The starting design was a nanobody that did not settle into any credible pose on its target, a histidine triad (HIT) family protein from Myceligenerans. Every structure and outcome described here was computed, and none rests on a binding measurement.

Target sequence: MVRTTETSTANSGEMSADCLFCKIVAGEVPVEMVAESGSAVAFKDIDPKAPVHVLVVPREHHADVSALAGTSPETLADVIALADQVASDLADGQYRLICNVGPKAGQTIFHAHAHVLAGTQLTGF

Starting design, numbered sequentially along the chain: QVQLQESGGGLVQAGGSLRLSCAAAGRTSSIKTVGWFRQAPGKEREFVGTMPFLLDYTYYADSVKGRFIISRDNAKNTVYLQMNSLKPEDTAVYYCAAVKNPYKLKGDFDYWGQGTQVTVSS

The first variant carried K106R in the binder's CDR3 and ranked lower than the starting design. Arginine kept the positive charge while offering more hydrogen-bond donors, but neither design had a dependable pose, so contacts could not explain the difference.

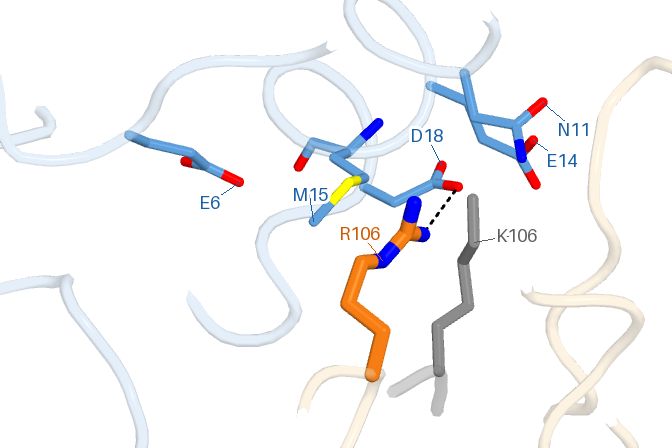
K106R with target E6, N11, E14, M15 and D18, showing the old side chain in gray, the new one in orange and target residues in blue. In every panel, a dashed line is a polar contact in that particular model; a bond that most other predictions lack is treated as absent in the text.

Combining T33V in CDR1, Y57W in CDR2 and K106R also scored below the starting design. The binder's placement remained uncertain, and the effects of the individual mutations could not be separated.

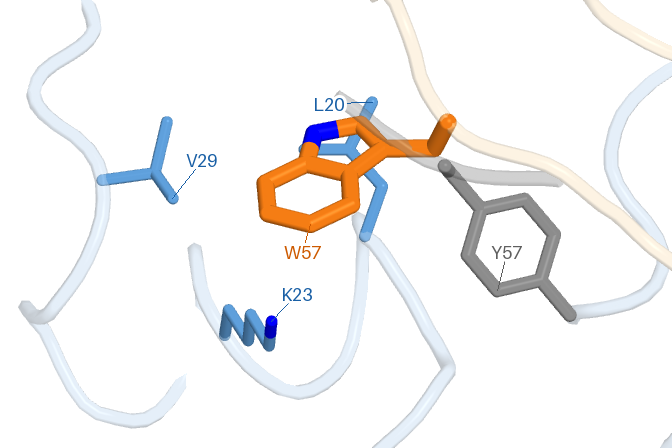
Y57W with target L20, K23 and V29, the old binder laid onto the new pose.

With F53L in CDR2 and V99D and K106R in CDR3, predicted binding was greatly improved. The nanobody now took up a defined pose, in which R106 lay against target D18 and formed a salt bridge with it. Neither L53 nor D99 made a lasting contact with the target. Since K106R alone had ranked lower, one or both of those mutations evidently mattered, perhaps by shaping the loops that faced the target. All three were carried forward in the best design so far.

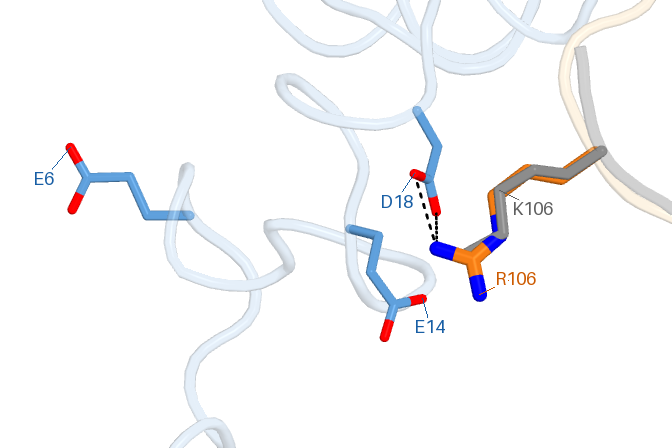
K106R with target E6, E14 and D18.

L55Y in CDR2 made predicted binding much weaker. The binder's leucine had rested on a hydrophobic patch formed by target L20, V29 and I46, and with tyrosine the pose was no longer reliable. A longer, rigid ring with a polar tip probably fitted that patch less well.

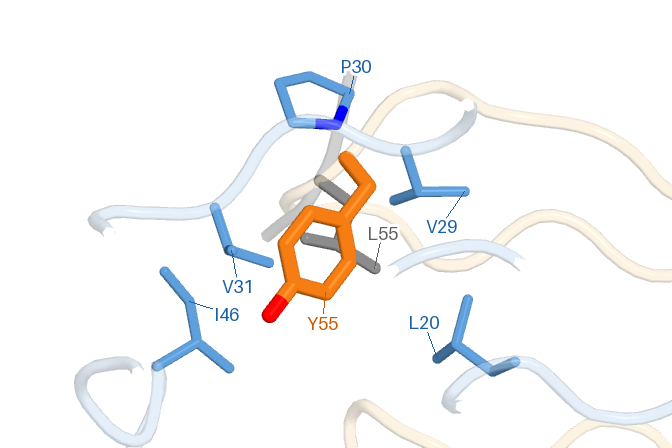
Binder L55Y with target L20, V29, P30, V31 and I46.

The CDR1 mutation K32Y ranked far lower than the best design so far. Lysine had formed a salt bridge with target D47, which a neutral tyrosine could not replace, and the variant lacked a clear pose. The lost charge pairing was a plausible cause, though the added bulk may also have disturbed the loop.

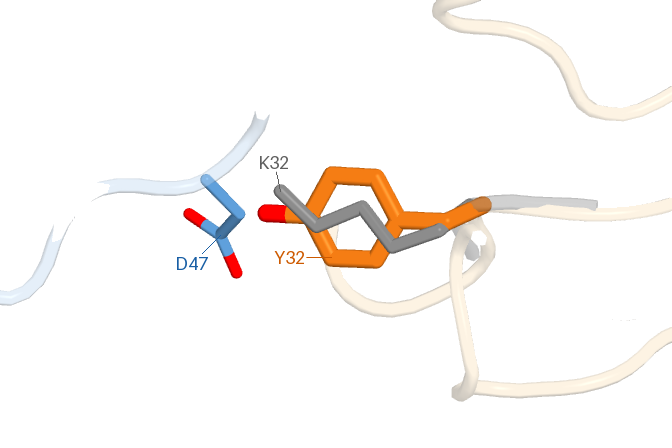
K32Y with target D47.

With L54Y in CDR2, predicted binding was reduced. Leucine had packed against target I46 and D47, whereas tyrosine retained only I46. The salt bridge from binder K32 to D47 also disappeared, as did the packing of binder P102 against that residue. The larger ring appeared to loosen the fit around D47 across the neighboring loops.

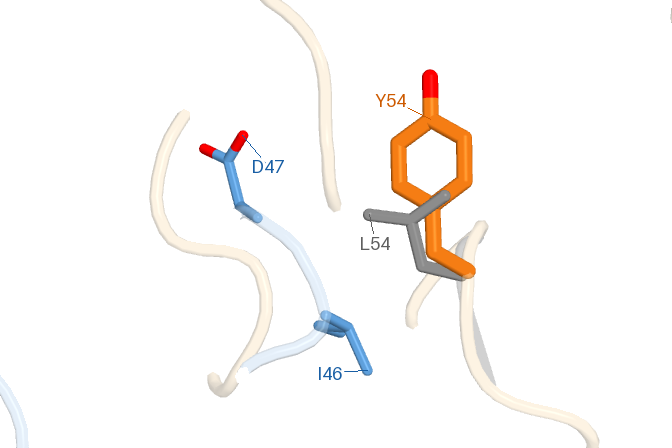
L54Y with target I46 and D47.

Y57W, this time on its own, was predicted to stabilize the complex. Tryptophan kept the tyrosine's contacts with target L20, K23 and V29, extended to P30 and hydrogen-bonded to the backbone of E28. Its indole offered a broad nonpolar face and an NH donor, a likely match for a hydrophobic surface edged by backbone carbonyls. Binder L55 lost its packing against L20 and V29, but the trade was apparently favorable, and W57 joined the best design so far.

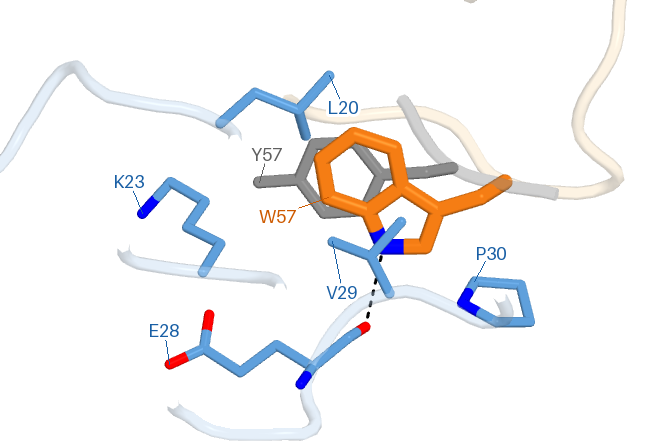
Y57W with target L20, K23, E28, V29 and P30.

A variant with L55D in the binder scored far below that design. The leucine had still been in contact with target I46, and with aspartate no convincing pose remained. Placing a carboxylate beside a hydrophobic side chain probably sacrificed packing and added a cost for stripping water from the charge.

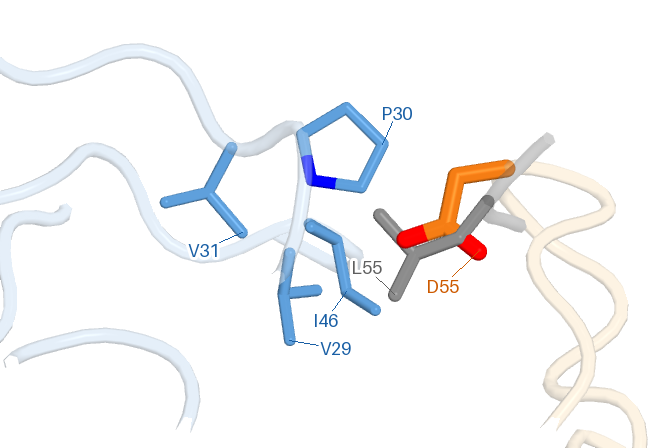
Binder L55D with target V29, P30, V31 and I46, the variant laid onto the earlier design's pose.

Together, D56F in CDR2 and N101Y and Y103F in CDR3 sharply reduced predicted binding. Binder D56 had only grazed target P30, while N101 had hydrogen-bonded to target T108. Y103 had been nestled among target L20, F21, F43, D45, I46, L55 and I109, with hydrogen bonds to D45 and the backbone of I46. The variant could not be placed reliably. Removing the Y103 hydroxyl was a reasonable suspect, but the new aromatic rings at positions 56 and 101 could also have been responsible.

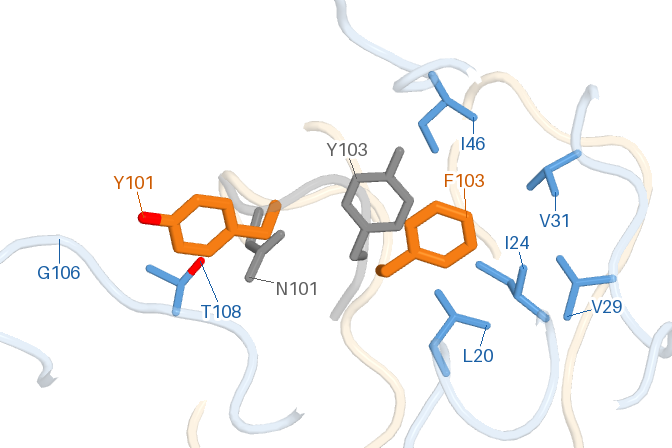
Y103F and N101Y with target L20, I24, V29, V31, I46, G106 and T108, the variant laid onto the earlier design's pose.

P52N in CDR2 ranked higher than the best design so far. Proline had made no consistent contact with the target, and asparagine only brushed L20 and I46, but binder Y103 gained packing against target I24. With so little direct contact, the benefit may have come from freeing the backbone of proline's constraint and letting the adjacent loops settle more closely. The mutation was kept, and this variant became the best design so far.

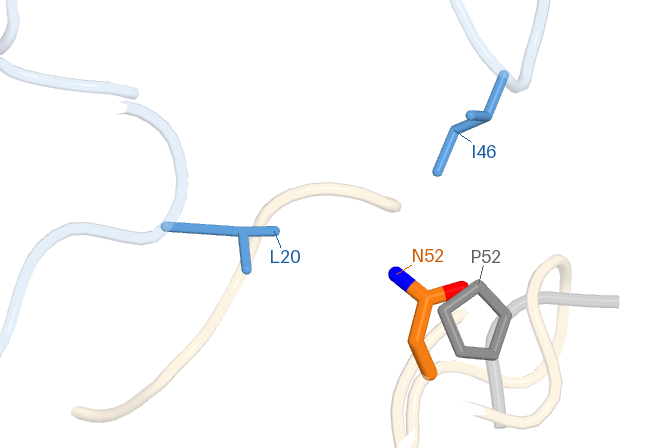
P52N with target L20 and I46.

The combination of L54Y and W57N in CDR2 with K104V in CDR3 was predicted to destabilize the complex severely. Binder L54 had covered target I46 and D47, W57 had spanned L20, K23, V29 and P30 while bonding to the E28 backbone, and K104 had made only glancing contact with target I109. No trustworthy pose survived. Asparagine was probably too small and polar to replace the indole, and L54Y had already ranked lower alone, but each mutation's share of the loss was unknown.

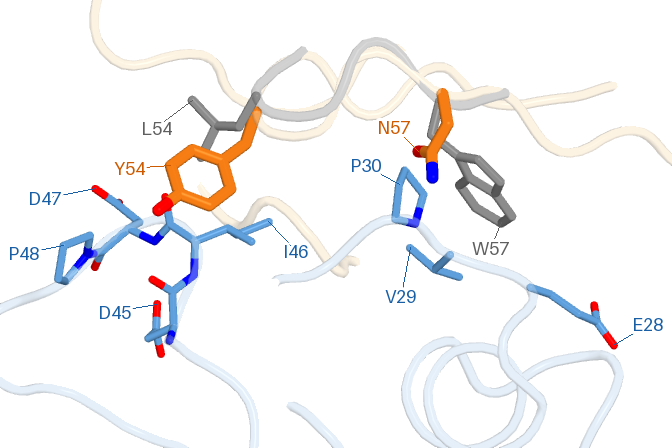
W57N and L54Y with target E28, V29, P30, D45, I46, D47 and P48, the variant laid onto the earlier design's pose.

With K32E in CDR1 and L54H and Y59W in CDR2, predicted binding was far weaker. In the best design so far, K32 only just reached target D47, L54 sat against I46 and D47, and Y59 leaned on target K23. The variant had no well-defined placement. Glutamate may have repelled D47, histidine may have suited I46 poorly, or tryptophan may have crowded K23, and this variant could not distinguish among those explanations.

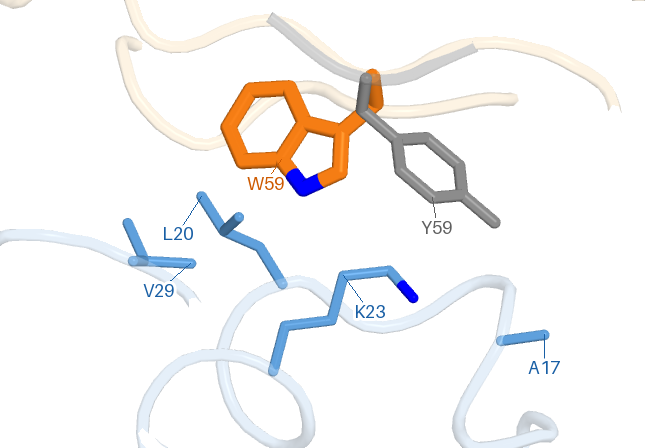
Y59W with target A17, L20, K23 and V29, the variant laid onto the earlier design's pose.

The binder mutation L55V scored far below the best design so far. Leucine's contact with target I46 gave way to an uncertain pose, even though valine was also hydrophobic. Its shorter, beta-branched side chain may have fallen short of I46 or altered the loop. Taken with the tyrosine and aspartate variants, this suggested that the position depended on leucine's shape as well as its nonpolar character.

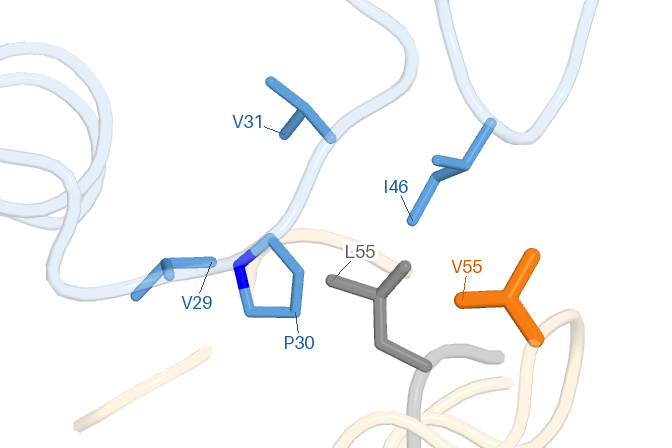
Binder L55V with target V29, P30, V31 and I46.

F109L in CDR3 greatly reduced predicted binding. The binder's phenylalanine had no persistent contact with the target, yet the variant lost its defined pose. Interface contacts did not explain this, although the ring may have supported CDR3 from within the nanobody.

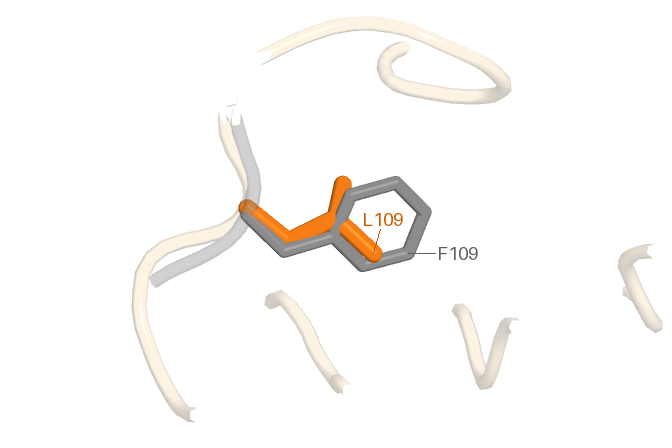
Binder F109L, the variant laid onto the earlier design's pose, with no target residue close enough to be drawn.

W57Y, which restored the original CDR2 residue, ranked lower than the best design so far. Tyrosine held on to target L20 and V29 but gave up K23, P30 and the hydrogen bond to the E28 backbone. This agreed with the earlier single mutation in the opposite direction and supported the inference that the indole's reach and hydrogen bonding were useful here.

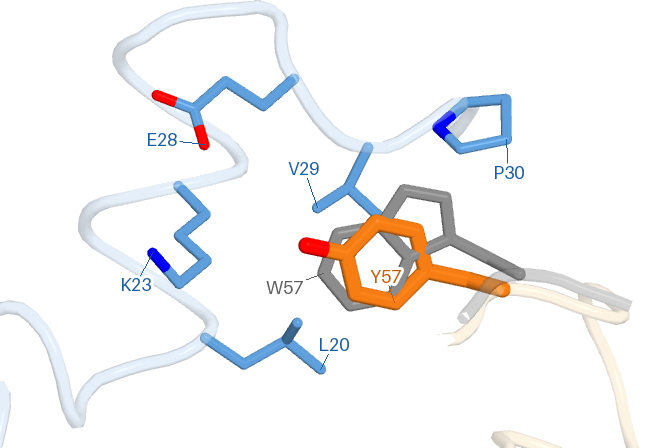
W57Y with target L20, K23, E28, V29 and P30.

The best design overall was therefore the one obtained with P52N, which also carried F53L, Y57W, V99D and K106R. It ranked far higher than the starting design, and its interface was predicted with moderate confidence.

Final design: QVQLQESGGGLVQAGGSLRLSCAAAGRTSSIKTVGWFRQAPGKEREFVGTMNLLLDWTYYADSVKGRFIISRDNAKNTVYLQMNSLKPEDTAVYYCAADKNPYKLRGDFDYWGQGTQVTVSS

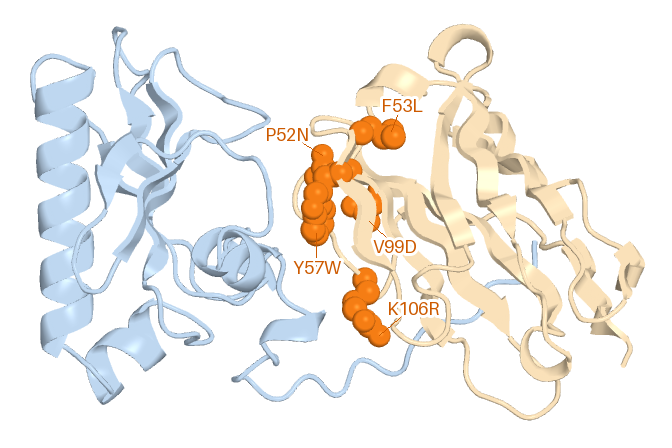
The whole final complex, with the target in pale blue, the binder in pale orange and the side chains that differ from the start as orange spheres.

The predictions favored a binder that covered the target's hydrophobic surface around L20, V29 and I46 while pairing with the polar groups at its edges. In CDR3, that meant a tyrosine at position 103, able to pack among nonpolar residues and hydrogen-bond to target D45 and the I46 backbone. Around it, binder N101 bonded to target T108, P102 lay against I46 and D47, L105 covered D18, C19, L20 and K23, and R106 supplied a positive charge for D18. These roles came mainly from the modelled contacts, as no single mutation tested them in the defined pose.

The evidence was more direct in CDR2, where the predictions preferred tryptophan to tyrosine at 57, leucine to tyrosine at 54, leucine to every replacement tried at 55, and asparagine to proline at 52. Y59 added packing against target K23. L53, D99 and F109 were worth retaining despite their lack of steady target contacts, the first two because their effects were never separated. The changes to avoid, on these predictions, were aromatic bulk at binder positions 54 and 55, a shorter or charged side chain at 55, a smaller one at 57, and replacement of the binder's K32 near target D47.